# Minibinder design against very short patch repair endonuclease

Target, a bacterial very short patch repair endonuclease: MDIVDKTTRSAMMSGIKHKNTRTEIIIRSGLHKLGFRYQLHRKDLPGKPDLVFPKHHALIFVNGCFWHAHGCHIFKWPSTRVEFWREKIGANKMRDERNIQTCIAIGWKVLVIWECALKGKTRRNLNEVIHTTANWLVYDSQSAEIKGREL

Starting minibinder, 94 residues: SKKEFMRLLSKMFDELEDAFDELKEDPDNLESLGKYVILYRLYKKVLFKILKKEGIDVSEKEFKKAFREKYKKNPMKELFQQVEEFDEMLEKNQ

Folding the sequences together gives this model.
Amino acid sequence: MDIVDKTTRSAMMSGIKHKNTRTEIIIRSGLHKLGFRYQLHRKDLPGKPDLVFPKHHALIFVNGCFWHAHGCHIFKWPSTRVEFWREKIGANKMRDERNIQTCIAIGWKVLVIWECALKGKTRRNLNEVIHTTANWLVYDSQSAEIKGREL
Amino acid sequence: SKKEFMRLLSKMFDELEDAFDELKEDPDNLESLGKYVILYRLYKKVLFKILKKEGIDVSEKEFKKAFREKYKKNPMKELFQQVEEFDEMLEKNQ
């Protein structure tokens, strides 16, 4: 006797395992199919980048737009304790920026891929995102970001 | 089976407690806060489905009260208030 249906149980197990797992997995799987190899969970790097490519001296962060306070359509501010949340979110955003700048200072280029580029009404074509990332890894020396399409 | 489902609930609670411990170690990390809130929402959803099937009627308010009692002393009290407020933020953005 199942208390919850199969689809709901599967969604529950997926949610327990990882948040943002789907977007990170989609990116790394696409790059792996193109022949790129990466490391995960390098504790010696600021901000714990999602993907590390030593061959290209490159780091990729796959950021949730809500949690990283991206200035896109996904985020809405709370109606309670507004000053508290502005300070807390602002401090976290400054922390993210400092981590990126530290990584750059020690010799890494950094790409930020935003959730709004991968999900929802502003999402881009996935193959386009994967190939843009691949081209950046090989040919670009500058840090960059990929965000969702303009509405 | 009932036994497998109770094991799932126990595992869910363990993951929730682990996520709270991570949040306690880095309380300014919004990703840690978000991780806890997602697991908290999932745990609540599963528990309410079980209770409803067993004919037990528990409100959202009663559920929150039980968690507030669990975390009634600072610094955990302040942290759980942030969890509740963040949960409301996510609800509004759906």

The site has two parts. Near the target's N-terminus, Ile3, Val4, Met12, Met13 and Ile16 offer a hydrophobic surface to binder helices 1 and 2. Further along, target Phe66, Trp67, Phe84 and Trp85 form an aromatic patch, bordered by Arg81 and Lys88, that meets helices 2 and 4.

All structures and effects here are computed rather than measured, each effect resting on a structure prediction model's score for the interface.

## Round 1: Leu30→Phe + Val46→Pro + Glu85→Asp

Binder Leu30 touches target Lys88, Ile89 and Asn92, Val46 touches target Met12, and Glu85 bonds to target Arg81 and Trp85. The variant is predicted to bind better and becomes the running best.

In a shifted pose, Phe30 adds target Trp85, Pro46 meets target Val4, and Asp85 keeps the Arg81 salt bridge. Added aromatic packing may explain the gain, though no replacement is isolated.

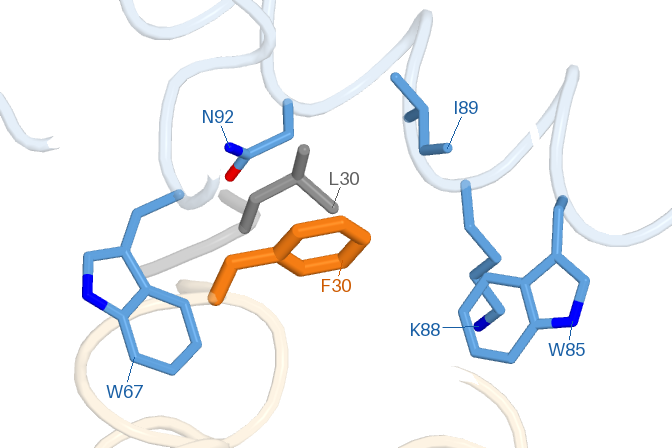
Leu30→Phe, old side chain gray and new orange, with target Trp67, Trp85, Lys88, Ile89 and Asn92 in blue. The close-ups each come from a single predicted structure, whose polar contacts are dashed; the discussion ignores those that don't recur across predictions.

## Round 2: Arg7→His + Pro46→Ile + Asp85→Arg

Binder Arg7 has no lasting target contact, Pro46 rests on target Val4, and Asp85 pairs with target Arg81. The combination is far inferior by the score and is dropped.

No reliable pose emerges. A likely cause is the charge reversal at position 85, which would put a positive group beside target Arg81.

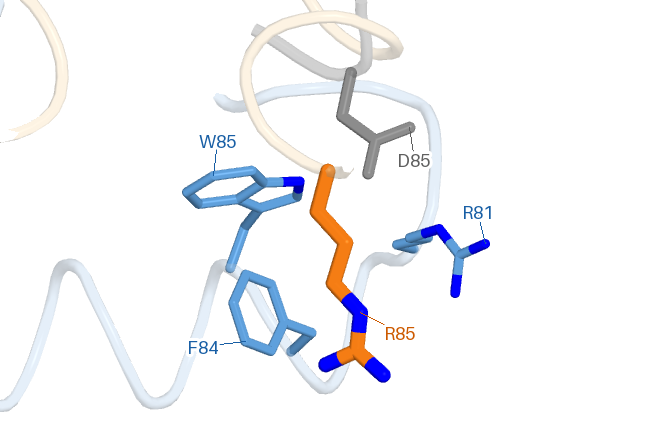
Asp85→Arg with target Arg81, Phe84 and Trp85.

## Round 3: Leu23→Ile + Leu39→Trp + Phe86→Tyr

Binder Leu23 grazes target Met13, Ile16 and Lys17, Leu39 contacts the first two, and Phe86 lies against target Trp67 and Trp85. Predicted binding is much worse, so the running best stands.

The pose moves: Trp39 adds target Arg9 and Met12, while Tyr86 trades both tryptophans for target Phe66. The bulky indole or the added hydroxyl may disturb the fit against the aromatic patch.

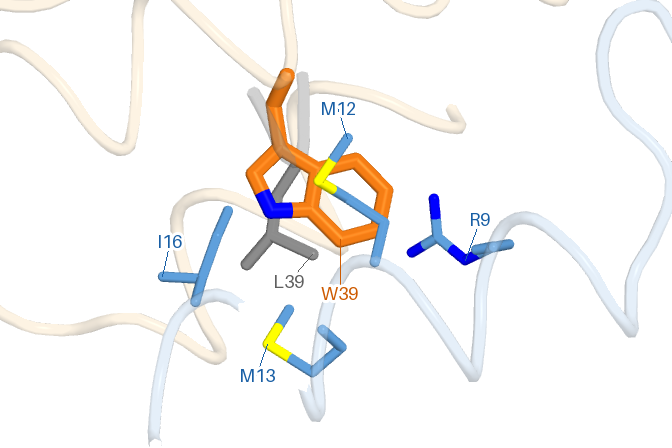
Leu39→Trp with target Arg9, Met12, Met13 and Ile16.

## Round 4: Phe86→Leu + Met89→Ile

On binder helix 4, Phe86 touches target Trp67 and Trp85, and Met89 touches target Phe66, Pro78 and Trp85. The pair is expected to enhance affinity and is carried forward.

Both positions keep their partners, with Leu86 adding target Phe66 and binder Ile89 adding target Thr80. Binder Glu31 also gains a hydrogen bond to target His68. Compact, branched side chains may let the target's rings settle closer.

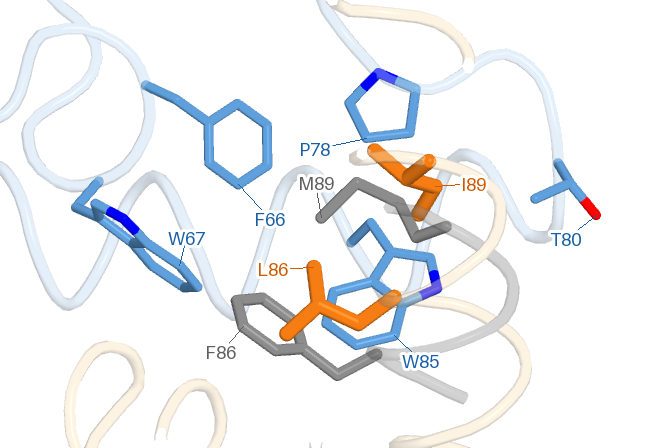
Phe86→Leu + Met89→Ile with target Phe66, Trp67, Pro78, Thr80 and Trp85.

## Round 5: Phe30→Trp + Lys35→Glu + Gln82→Phe

Binder Phe30 sits among target Phe66, Trp67, Trp85, Ile89 and Asn92. Lys35 touches target Ile16, and Gln82 lies on target Phe84 and Trp85 while hydrogen bonding to Lys88. This variant is predicted to bind far worse and is discarded.

It cannot be placed with confidence. Tryptophan may overfill the space at 30, and phenylalanine at 82 cannot supply the hydrogen bond.

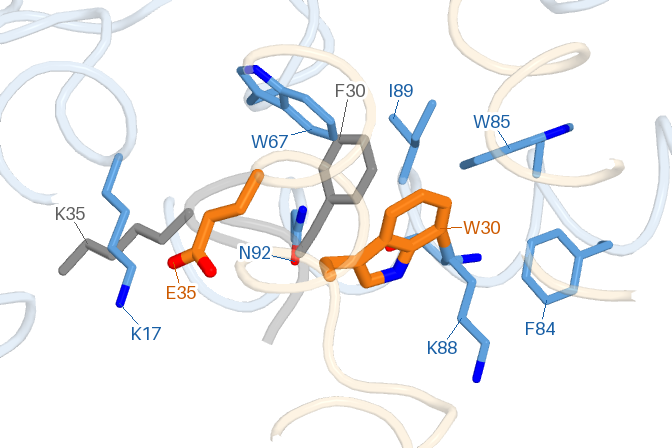
Phe30→Trp + Lys35→Glu with target Lys17, Trp67, Trp85 and Ile89.

## Round 6: Glu22→Asp + Phe30→Tyr + Tyr43→Glu

Binder Glu22 forms a salt bridge with target Arg9, Phe30 occupies the aromatic patch, and Tyr43 covers target Val4 and Met12 while hydrogen bonding to Arg9. The replacements are expected to reduce affinity sharply and are not kept.

The pose is uncertain. Plausibly, Glu43 puts a charge on hydrophobic surface, or the Tyr30 hydroxyl lacks room.

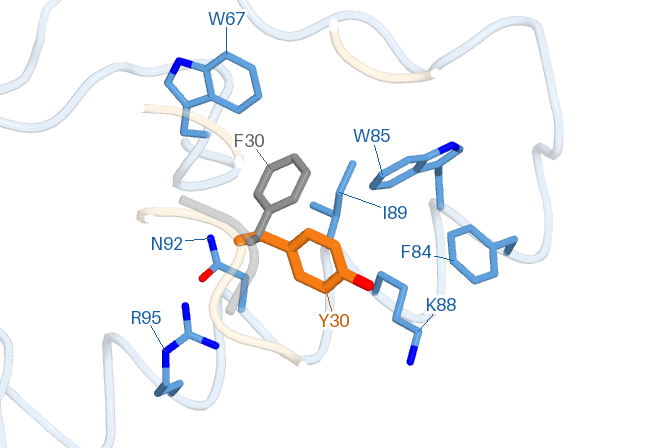
Phe30→Tyr with target Trp67, Trp85, Ile89 and Asn92.

## Round 7: Leu47→Phe + Asp85→Glu + Leu86→Gln

Binder Leu47 touches target Ile3, Asp85 pairs with target Arg81, and Leu86 contacts target Phe66, Trp67 and Trp85. By the score the result is far inferior, and the running best holds.

No dependable complex is predicted. Glutamate at 85 made the salt bridge in the starting design, so suspicion falls on polar Gln86 among the rings, or on the larger Phe47.

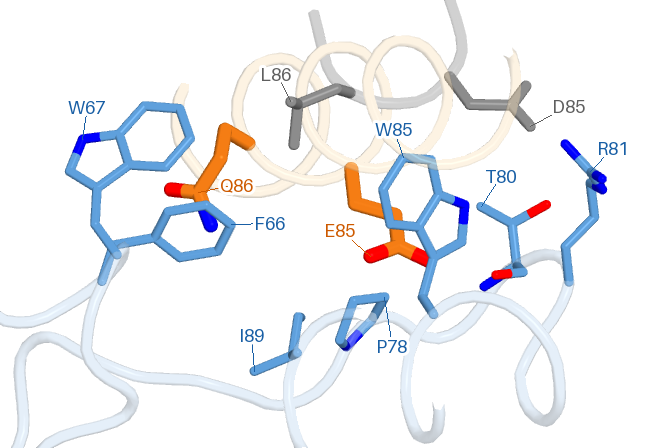
Leu86→Gln + Asp85→Glu, overlaid on the earlier pose, with target Phe66, Trp67, Arg81 and Trp85.

## Round 8: Asp85→Ala + Lys92→Arg

Binder Asp85 engages target Arg81 and Trp85, while Lys92 only brushes target Ser79. A large reduction in affinity is expected, and neither replacement is retained.

Ala85 still touches Trp85 but loses the salt bridge. Arg92 gains a hydrogen bond to Ser79, while binder Glu31 loses its bond to target His68. Removing the carboxylate beside Arg81 is probably the main cost.

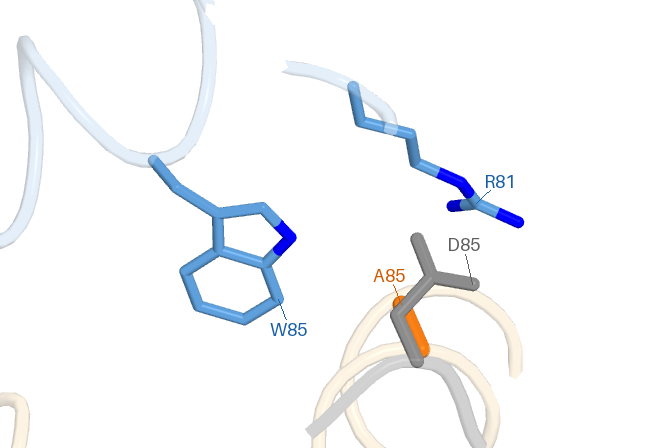
Asp85→Ala with target Arg81 and Trp85.

## Round 9: Glu31→Tyr + Asp85→Leu

Binder Glu31 lies on target Trp67 and hydrogen bonds to His68, and Asp85 pairs with target Arg81. The design is predicted to bind much worse and is set aside.

There is no trustworthy pose to inspect. Leucine resembles aspartate in shape but lacks its charge, again suggesting a role for the salt bridge, although Tyr31 could also be responsible.

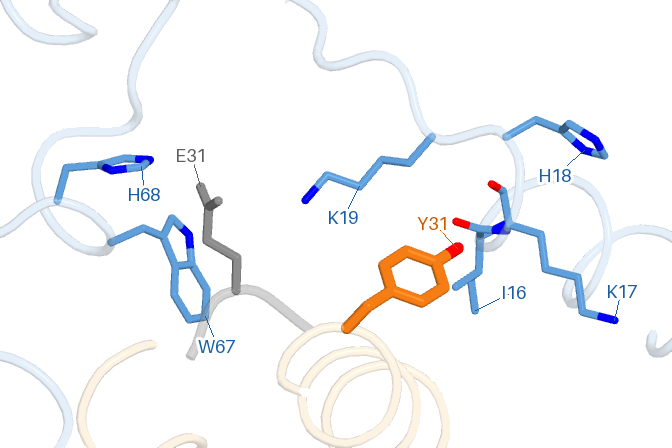
Glu31→Tyr, overlaid on the earlier pose, with target Lys19, Trp67 and His68.

## Round 10: Phe30→Leu + Pro46→Ala + Gln82→Lys

Binder Phe30 nestles in the aromatic patch, Pro46 touches target Val4, and Gln82 bonds to target Lys88. This set is far inferior by the score and goes no further.

Its placement is unresolved. Leucine may give up ring contacts, and Lys82 would probably repel target Lys88.

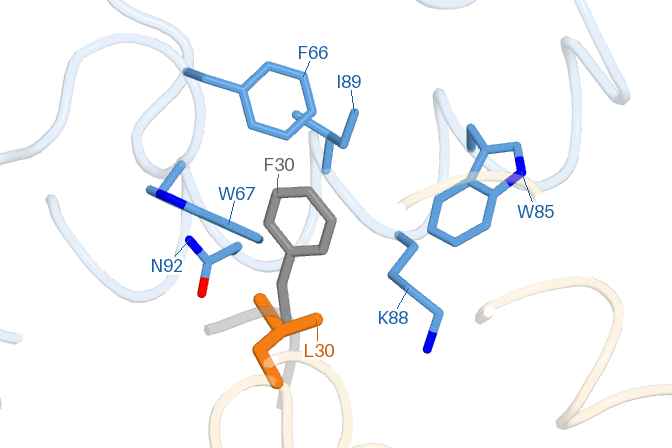
Phe30→Leu, overlaid on the earlier pose, with target Phe66, Trp67, Trp85 and Ile89.

## Round 11: Phe13→Ile + Glu15→Gln + Lys92→Glu

Binder Phe13 makes no persistent target contact. Glu15 bonds to the backbone of target Ile3 and Val4 but sits near the similarly charged Asp2, and Lys92 grazes target Ser79. The variant is superior by the score and becomes the running best.

Gln15 keeps the backbone bonds and adds one to Asp2, Glu92 hydrogen bonds to Ser79, and Ile13 stays off the interface. Relief of charge repulsion may contribute, but the credit cannot be divided.

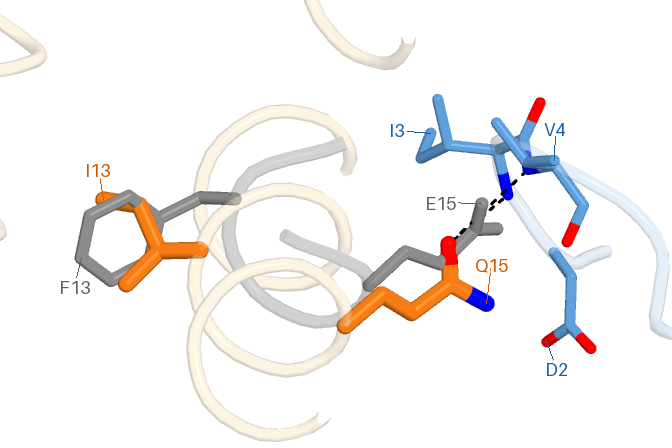
Glu15→Gln + Phe13→Ile with target Asp2, Ile3 and Val4.

## Round 12: Gln15→Glu + Ile50→Thr + Met76→Gln

Binder Gln15 bonds to target Asp2, Ile50 touches target Ile3, and loop residue Met76 has no regular target partner. Predicted binding is about the same, and the running best stays.

Glu15 again puts like charges together but retains the backbone bonds, while Thr50 loses Ile3. This suggests that Gln15 alone does not explain the preceding gain.

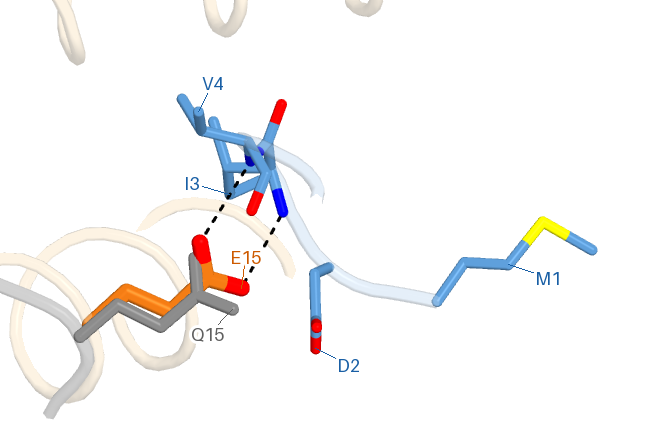
Gln15→Glu with target Met1, Asp2, Ile3 and Val4.

## Round 13: Glu31→Tyr + Gln81→Arg + Leu90→Val

Binder Glu31 bonds to target His68, Gln81 touches target Arg81, and Leu90 contacts target Phe66 and Trp67. Together the replacements are expected to reduce affinity greatly and are dropped.

Tyr31 touches His68 without the hydrogen bond, the binder's new arginine sits close to target Arg81, and Val90 keeps both aromatic partners. The lost bond and the charge repulsion are both plausible causes.

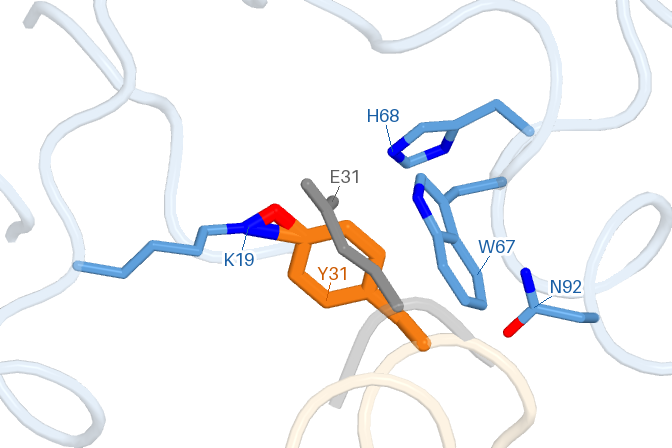
Glu31→Tyr with target Lys19, Trp67, His68 and Asn92.

## Round 14: Met12→Phe + Pro46→Phe + Asp85→Glu

Binder Met12 skims target Ile3, Pro46 touches target Val4, and Asp85 bonds to target Arg81 and Trp85. The variant is roughly level by the score and is not adopted.

Glu85 preserves those bonds, suggesting that either acid serves. Phe12 remains peripheral, and Phe46 adds target Ile3 and Thr8 without evident net benefit.

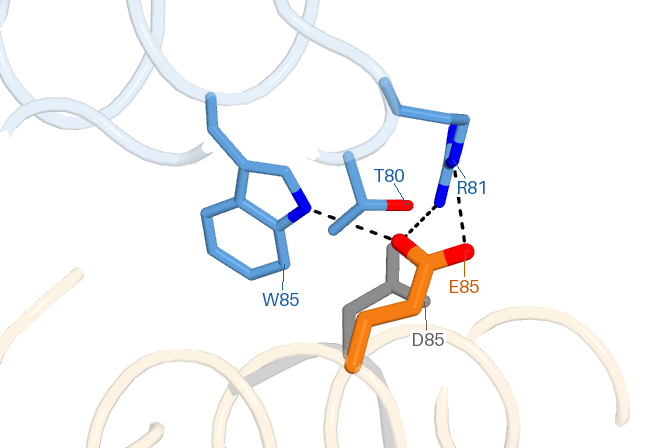
Asp85→Glu with target Thr80, Arg81 and Trp85.

## Round 15: Gln15→Glu + Ile50→Thr

Binder Gln15 bonds to target Asp2 and the adjoining backbone, and Ile50 rests on target Ile3. Expected affinity is essentially unchanged, leaving the running best in place.

Glu15 keeps the backbone bonds, Thr50 loses its contact, and binder Glu92 releases target Ser79. A salt bridge from binder Lys11 to Asp2 appears, but round 12 fares similarly without gaining it, so both replacements seem simply tolerated.

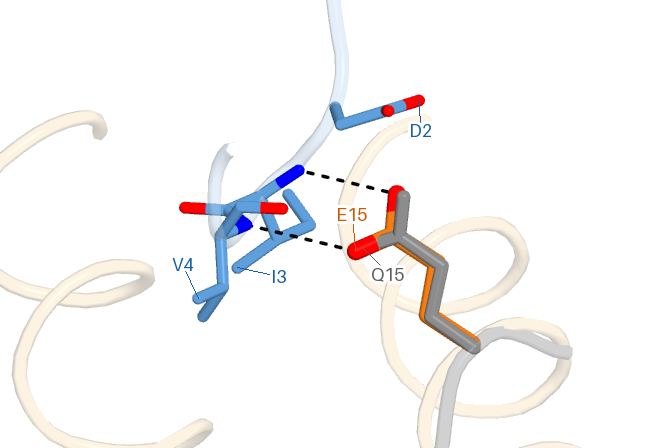
Gln15→Glu with target Asp2, Ile3 and Val4.

## Round 16: Glu31→Leu + Leu33→Lys + Lys35→Ser

On binder helix 2, Glu31 contacts target Trp67 and His68, Leu33 touches target Trp85, and Lys35 touches target Ile16. The variant is predicted to bind far worse and is discarded.

No convincing pose is found. Leucine cannot hydrogen bond to His68, Lys33 brings charge to a hydrophobic contact, and serine may be too short to reach Ile16.

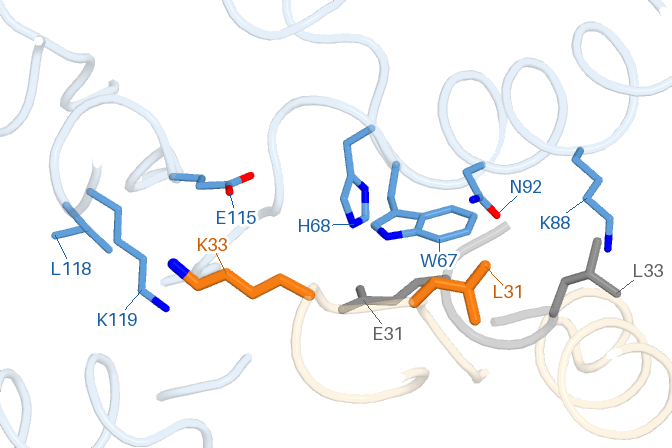
Glu31→Leu + Leu33→Lys with target Trp67, His68, Lys88 and Asn92.

## Round 17: Ala19→Gln + Phe30→Trp

Binder Ala19 lightly contacts target Arg9 and Met13, and Phe30 sits in the aromatic patch. The pair is far inferior by the score and is not kept.

Trp30 retains most partners but stops packing against target Asn92. Gln19 bonds to the backbone of Arg9, which loses its bonds to binder Asp18, Glu22 and Tyr43. Either larger side chain may be crowding its surroundings.

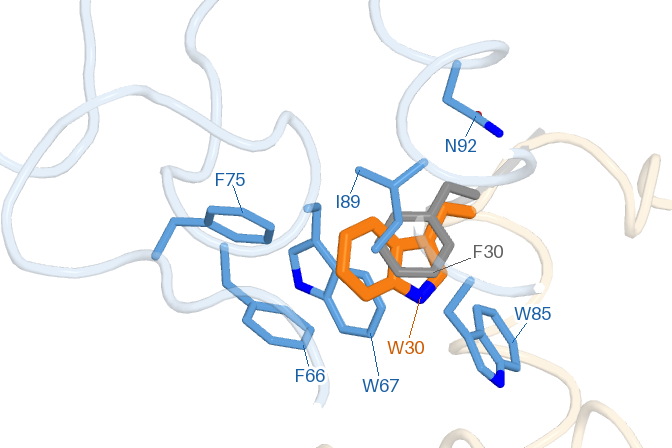
Phe30→Trp with target Phe66, Trp67, Phe75, Trp85, Ile89 and Asn92.

## The final design

The overall best is the round 11 design: SKKEFMRLLSKMIDQLEDAFDELKEDPDNFESLGKYVILYRLYKKPLFKILKKEGIDVSEKEFKKAFREKYKKNPMKELFQQVEDLDEILEENQ

It carries Phe13→Ile + Glu15→Gln + Leu30→Phe + Val46→Pro + Glu85→Asp + Phe86→Leu + Met89→Ile + Lys92→Glu. It is predicted to bind far better than the start, with a confidently modelled interface.

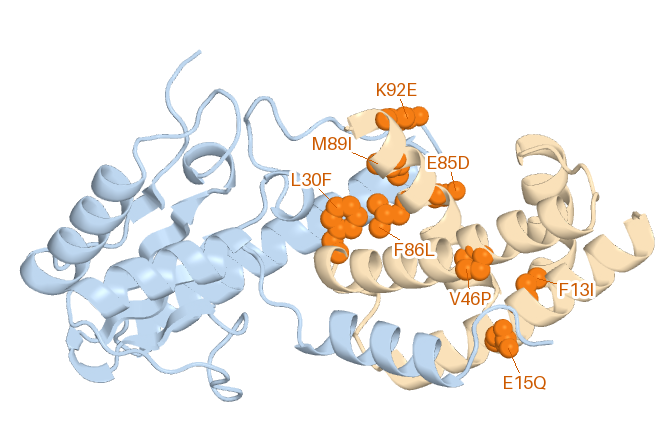
The final complex, target pale blue and binder pale orange, with side chains that differ from the start as orange spheres.

## What this target wants from a binder

Because replacements come in groups, preferences at single positions are inferences. At the target's aromatic patch, the predictions favor phenylalanine at binder position 30 and aliphatic side chains at 86 and 89. Around it, they favor aspartate or glutamate at 85 for target Arg81, Glu31 for target His68, and Gln82 for target Lys88.

At the target's N-terminal region, they favor glutamine or glutamate at binder position 15 to hold the backbone, Glu22 and Tyr43 to engage target Arg9, and hydrophobic cover from Leu39 and Leu47. Binder positions 46 and 50 appear more permissive.

The predictions argue against removing the acid at 31 or 85, placing positive charges at 81, 82 or 85, enlarging 19, 30 or 39, and adding polar groups at 86 or charges at 33 or 43.